# Shaping a minibinder for an OmpR family response regulator

The surface we are looking at belongs to a DNA-binding response regulator of the OmpR family, from Sphingomonadales. It is a hydrophobic strip running across helices and loops, with charged side chains along its rim.

The target sequence: MTQTQPRLLLIDDEPALAEFLAGAATSSGFQPIIADDHEHFRRCYVEDSPELVAIDLGMPGMDGIELLRFLAEQKACQPILIISGFDRRILESAFNLGEEMGLKMVGPVSKPARLEELEMLLVQLREQLVR

The starting minibinder, 92 residues long: SDEARAELYRRVFEYYDEVFGKALASDPRYRKLRKRIKEALKELDEPDLSEKEIRILLAILEVYLNFMEKLLESYASSRRRRRRRRRRRRRR

This is the structural model for those sequences.
């Protein structure tokens, strides 16, 4: 009986990085759900009710801030992790904006992400969700 | 263009700050928004920003300017209500 493995909804446009993040999620006790685009992300969020969300802000043709707006409109209460290769100040600015929108922001994570660092963060977040 | 949008957002912010800045200088909500907008505008002036970085900064600015507009609308509405209450008291 599959019960209680928390789900991590992630969106990232680089297939190799998406697989890397999904692997880190699996090894940290999450069930990863990979969204291919904005529309898929929105459907997964509503249908799967994930316990953690991870967004790559730097996706071409896709506005990561628009996804933060969507989550705020949904009154999301779960942790929201943002990942990017942006300059640290820009990444911090996006993080602060998410908090100003009322989201529970975690991280942020700069690319390239090291597996050990990502796993430590995910395990810590999982412990906060599950005792 | 992204450059035209950045210039527009800078001008909109400067206008709001010129008109409302003194009146709202002590309001912590205004001070926070002002600080955030100025930080994003300063970052837009950095050399070697990627096209993606420029677009994310413009998106951030748009959201903060929307927040500021809502704050300014609320302030203007509150002032109109106070003026109407004083006028009613003077009619006695």
């Amino acid at each position: 009986m599959t019960q209680t493995q928390p789900r991590l909804l992630l969106i990232d446009d680089e297939p190799a990085l998406a697989e890397f993040l999904a692997g880190a999620a699996t090894s940290s006790g999450f069930q990863p759900i990979i969204a291919d685009d904005h529309e898929h992300f929105r459907r997964c969020y509503v249908e799967d009710s994930p316990e953690l969300v991870a967004i790559d802000l730097g996706m071409p043709g896709m506005d990561g801030i628009e996804l933060l707006r969507f989550l705020a409109e949904q009154k999301a209460c779960q942790p929201i992790l943002i990942i990017s290769g942006f300059d640290r100040r820009i990444l911090e600015s996006a993080f602060n904006l998410g908090e100003e929108m009322g989201l529970k922001m975690v991280g942020p994570v700069s690319k390239p992400a090291r597996l050990e660092e990502l796993e430590m963060l995910l395990v810590q977040l999982r412990e906060q969700l599950v005792r | 263009s992204d450059e035209a949008r950045a210039e527009l957002y800078r001008r909109v912010f400067e206008y709001y700050d010129e008109v409302f800045g003194k009146a709202l200088a002590s309001d912590p909500r205004y001070r926070k928004l002002r600080k955030r907008i100025k930080e994003a505008l300063k970052e837009l002036d950095e050399p070697d920003l990627s096209e993606k970085e420029i677009r994310i900064l413009l998106a951030i600015l748009e959201v903060y300017l929307n927040f500021m507009e809502k704050l300014l609308e609320s302030y203007a509405s509150s002032r109109r209500r106070r003026r109407r209450r004083r006028r009613r008291r003077r009619r006695r």

Every structure and binding effect you will meet here was computed, and none was measured. The binder laid helix 3 along the strip, with helix 2 at the rim. Each mutant was made from the best design so far, and mutated residues always belong to the binder.

## Helix 3 and the hydrophobic strip

We began with K52->Q. The lysine hydrogen-bonded to the backbone of target G58 and rested against P60 and F86. Predicted binding was improved, and the mutation was kept. Glutamine preserved the hydrogen bond and the F86 contact while releasing P60, which suggests that a neutral polar group was enough here.

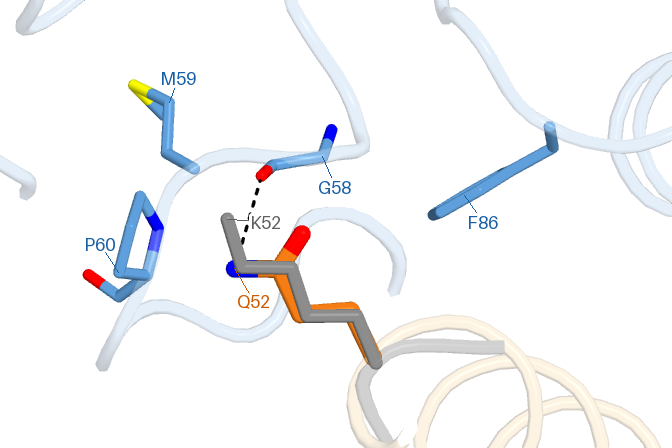
K52->Q beside target G58, M59, P60 and F86, with the old side chain gray, the new one orange and target residues blue. Throughout, dashed lines are the polar contacts of just the one model drawn; a bond that most other predictions lack is treated as absent in the text.

Next came E53->Y with F67->W. The glutamate touched target F86 and I90 and hydrogen-bonded to the D87 backbone, while the phenylalanine grazed L97 and M101. The pair was predicted to be severely damaging and was dropped. The binder could not be placed reliably, so we had no new contacts to explain the loss.

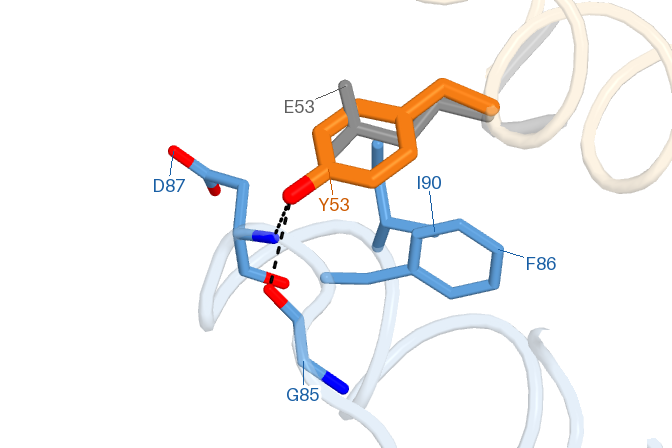
E53->Y near target G85, F86, D87 and I90.

Y64->F removed the hydroxyl from a tyrosine that lay against target L97 and E100 and hydrogen-bonded to the latter. The modelled interaction got weaker, so tyrosine stayed. The binder's placement was again uncertain, though the hydroxyl may have mattered in this particular setting.

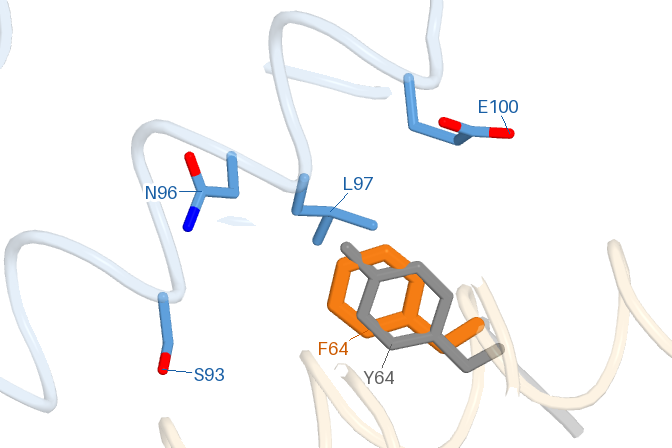
Y64->F among target S93, N96, L97 and E100.

L57->M and V63->A changed a leucine touching target I90 and a valine touching L97 and M101. This brought a predicted gain, and both were carried forward. Methionine reached target S93 as well as I90, while alanine kept only L97. Longer reach at one position or less bulk at the other may have seated the helix better.

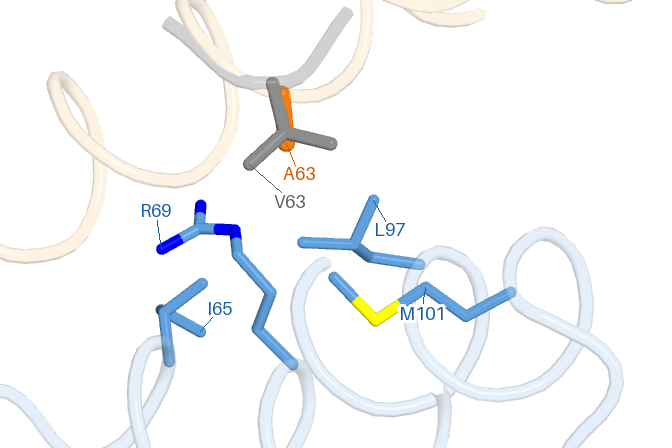
V63->A with target I65, R69, L97 and M101.

In the mutant with K32->R and A59->V, the old lysine had formed a salt bridge with target E100, and the alanine had touched I65. Predicted binding was essentially unchanged, and neither was retained. The replacements made the same contacts, which probably explains the tie.

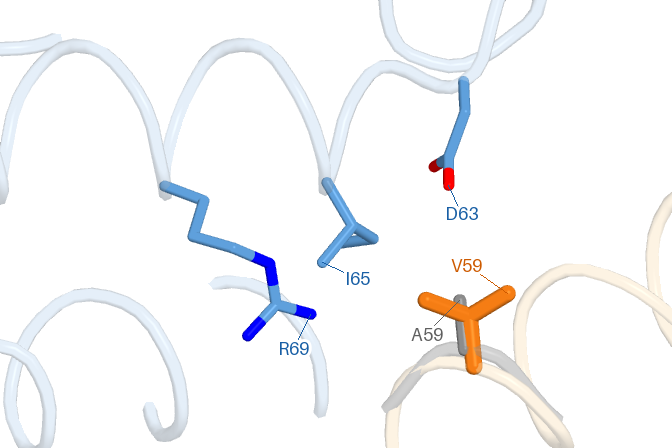
A59->V facing target D63, I65 and R69.

Then we had Q52->E with I56->L. The glutamine hydrogen-bonded to the backbone of target G58 and M59 and touched F86; the isoleucine contacted target L57, I65 and F86. The pair was predicted to diminish binding and was discarded. Leucine traded target L57 for I90, and glutamate kept only F86. The lost hydrogen bonds were a plausible cause, since a charged carboxylate cannot donate one.

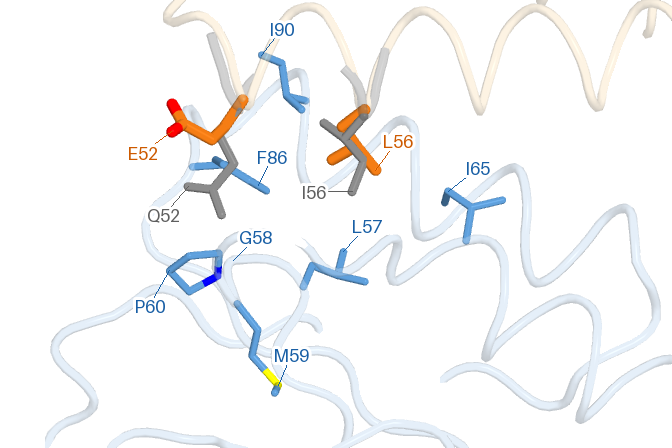
I56->L and Q52->E near target G58, M59, I65, F86 and I90.

## The charged rim and its neighbours

Now consider K32->R, R36->Y and N66->E together. Beforehand, the lysine paired with target E100, the arginine leaned on N96, and the asparagine had no stable partner. The modelled interaction got stronger, and all three were adopted. The existing contacts survived, and new salt bridges joined binder E66 to target R69 and binder R29 to target E100. Better charge pairing probably helped, although no mutation was tested alone.

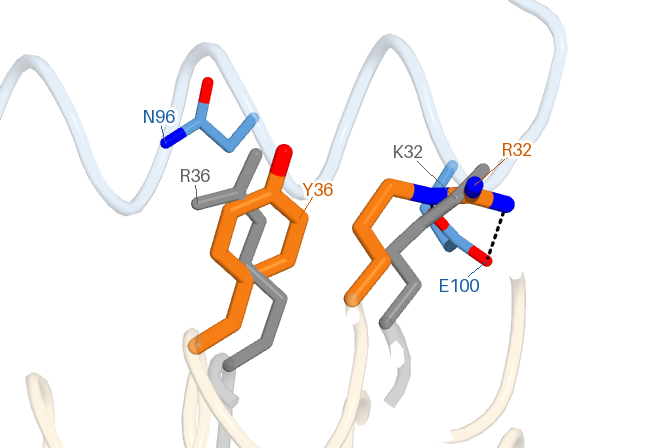
R36->Y and K32->R beside target N96 and E100.

E53->R came with A63->V. The glutamate had held target F86, I90 and the D87 backbone, and the alanine had touched L97. A large predicted loss ruled this mutant out. Arginine exchanged the backbone hydrogen bond for a salt bridge to target D87, and valine regained M101. Those contacts look attractive, but perhaps the backbone bond or the smaller side chain was worth more.

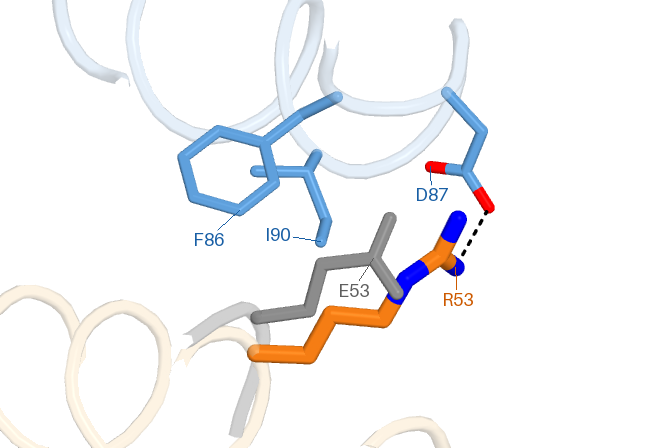
E53->R against target F86, D87 and I90.

Another mutant combined R29->A, E53->F and Y64->F. The arginine bridged to target E100, the glutamate engaged F86, D87 and I90, and the tyrosine lay on L97, hydrogen-bonding to the S93 and L97 backbone. Predicted binding was reduced, and the set was rejected. Alanine lost touch with the target, binder F53 met target D87 and I90, and binder F64 met target N96 and L97. All three gave up polar bonds, so any could have contributed.

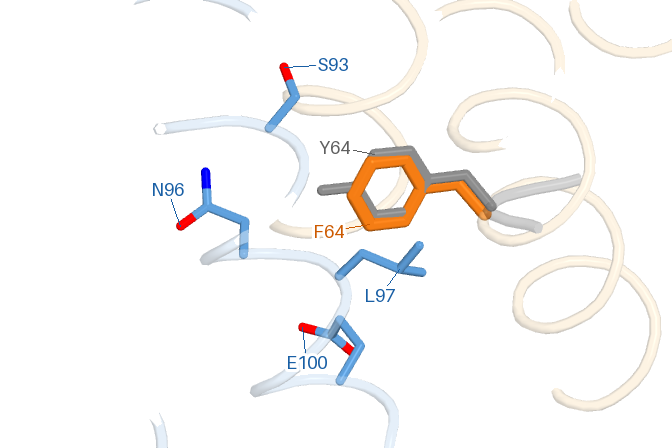
Y64->F alongside target S93, N96, L97 and E100.

What about R29->Y, E46->D and F67->V? The arginine paired with target E100, the glutamate skimmed R89, and the phenylalanine covered L97, E100 and M101. The combination was predicted to be tolerated, without benefit, and was not kept. Tyrosine and valine hardly reached the target, but binder D46 and E62 formed salt bridges with target R89 and R69, respectively. Gains and losses may have cancelled.

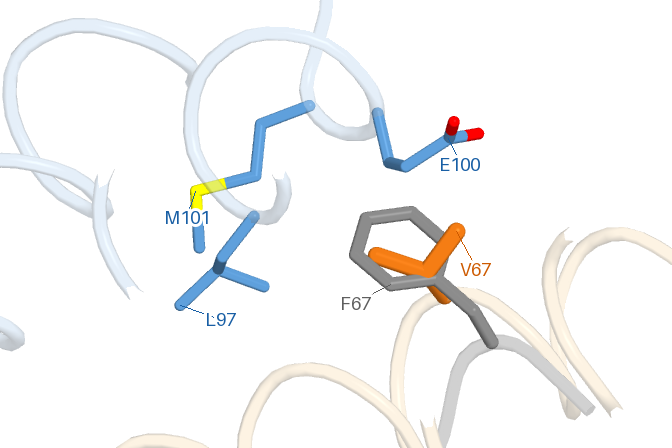
F67->V near target L97, E100 and M101.

A63->D and F67->M replaced the alanine on target L97 and the ring spanning L97, E100 and M101. They were predicted to be damaging and were set aside. Methionine kept the ring's partners. Aspartate formed a salt bridge with target R69, but binder E66 lost its own, so the mutant may have put a charge beside a hydrophobic patch for little return.

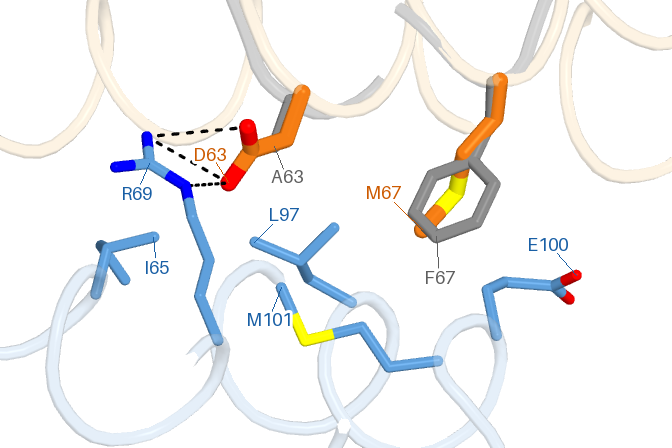
F67->M and A63->D with target R69, L97, E100 and M101.

R29->A with R32->M replaced both arginines that paired with target E100. Predicted binding fell sharply, and the arginines stayed. Methionine still touched the glutamate, while alanine made no lasting contact. Since an earlier mutant had tolerated losing binder R29, the likely lesson was that this site needed at least one positive partner.

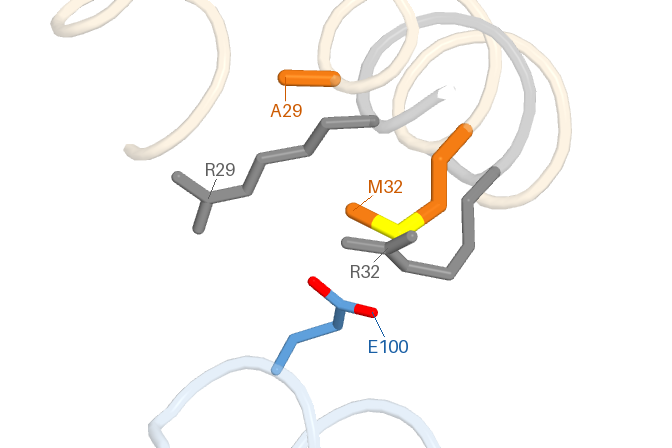
R32->M and R29->A around target E100.

For Y36->F and A63->L, the original side chains rested on target N96 and L97, respectively. The result was a predicted loss, and both were dropped. The new residues had the same partners, so the contacts did not explain it. Leucine's bulk or the missing hydroxyl might have been responsible.

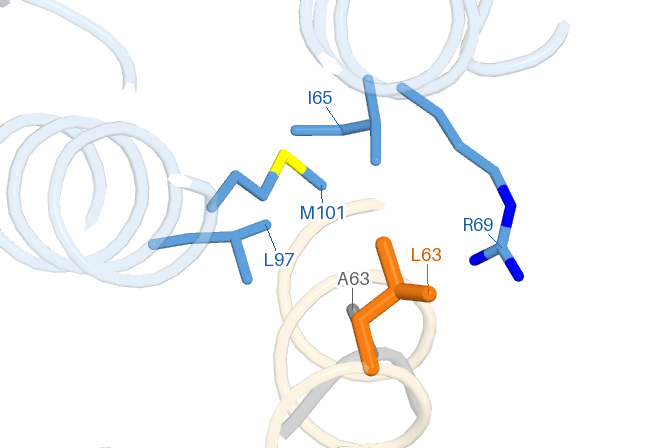
A63->L among target I65, R69, L97 and M101.

## The two ends of the strip

We turned to E43->A with I56->T. The glutamate bridged to target R89 and touched I90, while lying near the similarly charged D87. The isoleucine contacted target I65 and F86. This pair was predicted to boost binding greatly and joined the best design so far. Alanine touched target R89, and threonine added I90 to its predecessor's partners. Relief of repulsion may have helped, as may threonine's smaller size. The charge argument was not clean, though, because binder D48 now paired with target R89 and itself approached D87.

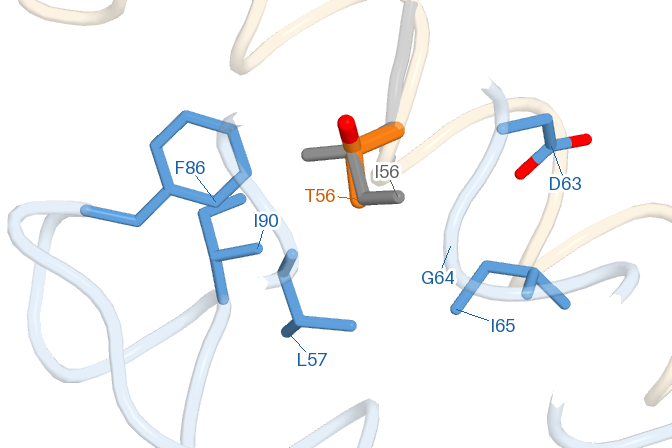
I56->T surrounded by target L57, I65, F86 and I90.

Y64->F appeared again, now with F67->L. The tyrosine touched target L97 and hydrogen-bonded to the S93 backbone, and the phenylalanine covered L97, E100 and M101. The pair was predicted to be advantageous, and both were kept. Binder F64 settled against target N96 and L97, while the leucine touched only E100. Two earlier mutants carrying Y64->F had lost ground, so context apparently mattered. Perhaps the smaller neighbour let the ring sit differently.

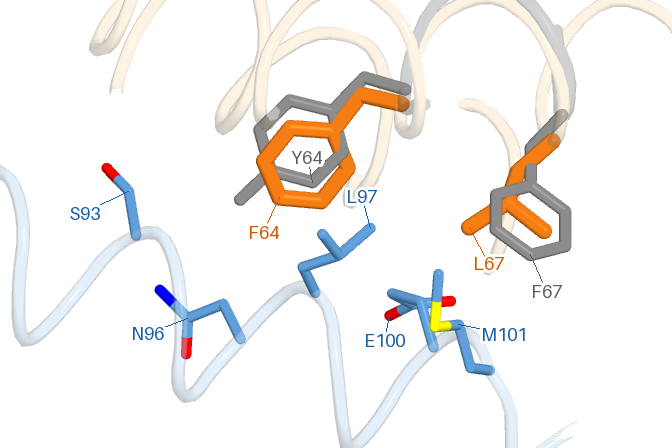
Y64->F and F67->L next to target S93, N96, L97, E100 and M101.

A63->Y and L67->K changed an alanine on target L97 and a leucine on E100. The modelled interaction got much weaker, and neither went forward. Tyrosine reached target M101 as well as L97, but lysine only brushed E100, which also lost its contacts with binder R29 and L33. The large ring may have pushed this end of the binder out of position.

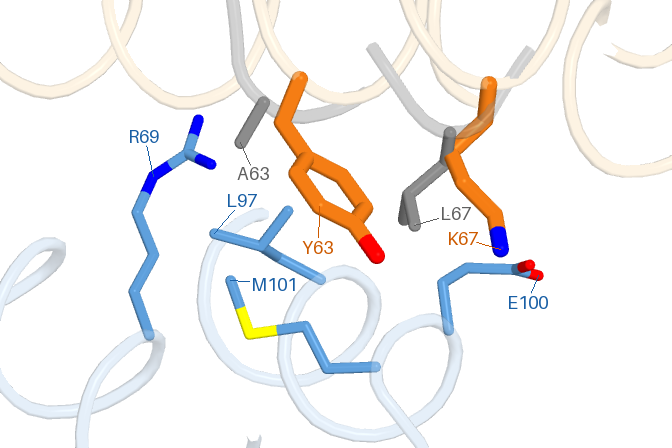
A63->Y and L67->K facing target R69, L97, E100 and M101.

In R29->Q with P47->G, the arginine had held target E100 through a salt bridge and a backbone hydrogen bond, while the loop proline had no regular contact. Predicted binding stayed about level, and the mutant was not adopted. Glutamine scarcely reached target E100, and glycine found no partner. Binder R32 presumably supplied enough positive charge.

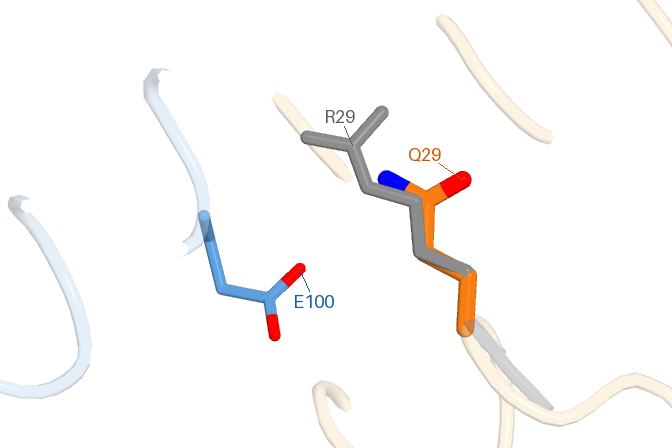
R29->Q close to target E100.

## The whole interface

The best design overall was the one produced by Y64->F with F67->L. It also carried K32->R, R36->Y, E43->A, K52->Q, I56->T, L57->M, V63->A and N66->E. Its interface was modelled with confidence, and its predicted binding was far better than that of the starting design.

Its sequence: SDEARAELYRRVFEYYDEVFGKALASDPRYRRLRKYIKEALKALDEPDLSEQEIRTMLAILEAFLELMEKLLESYASSRRRRRRRRRRRRRR

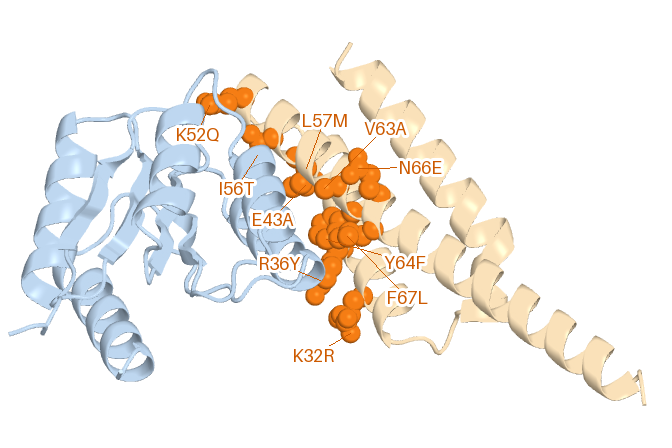
The final complex, with the target pale blue, the binder pale orange and side chains that differ from the start as orange spheres.

So what did this target want? The predictions favored a helix of modestly sized side chains along the hydrophobic strip. Binder T56, M57, A59 and I60 together covered target I65, F86, I90 and L97, with binder A63 and F64 also resting on L97. At one end, they favored polar side chains bonded to the target's backbone, with binder Q52 reaching G58 and binder E53 reaching D87. Around the rim, the preferred design matched charges, offering arginines at 29 and 32 to target E100, glutamate at 66 to target R69, and acidic loop residues at 46 and 48 to target R89.

The warnings came from combined mutations, so treat them as inferences. The predictions disfavored every mutant that replaced binder E53 or enlarged binder A63, as well as those that put an acid at binder position 52 or took both arginines away from target E100.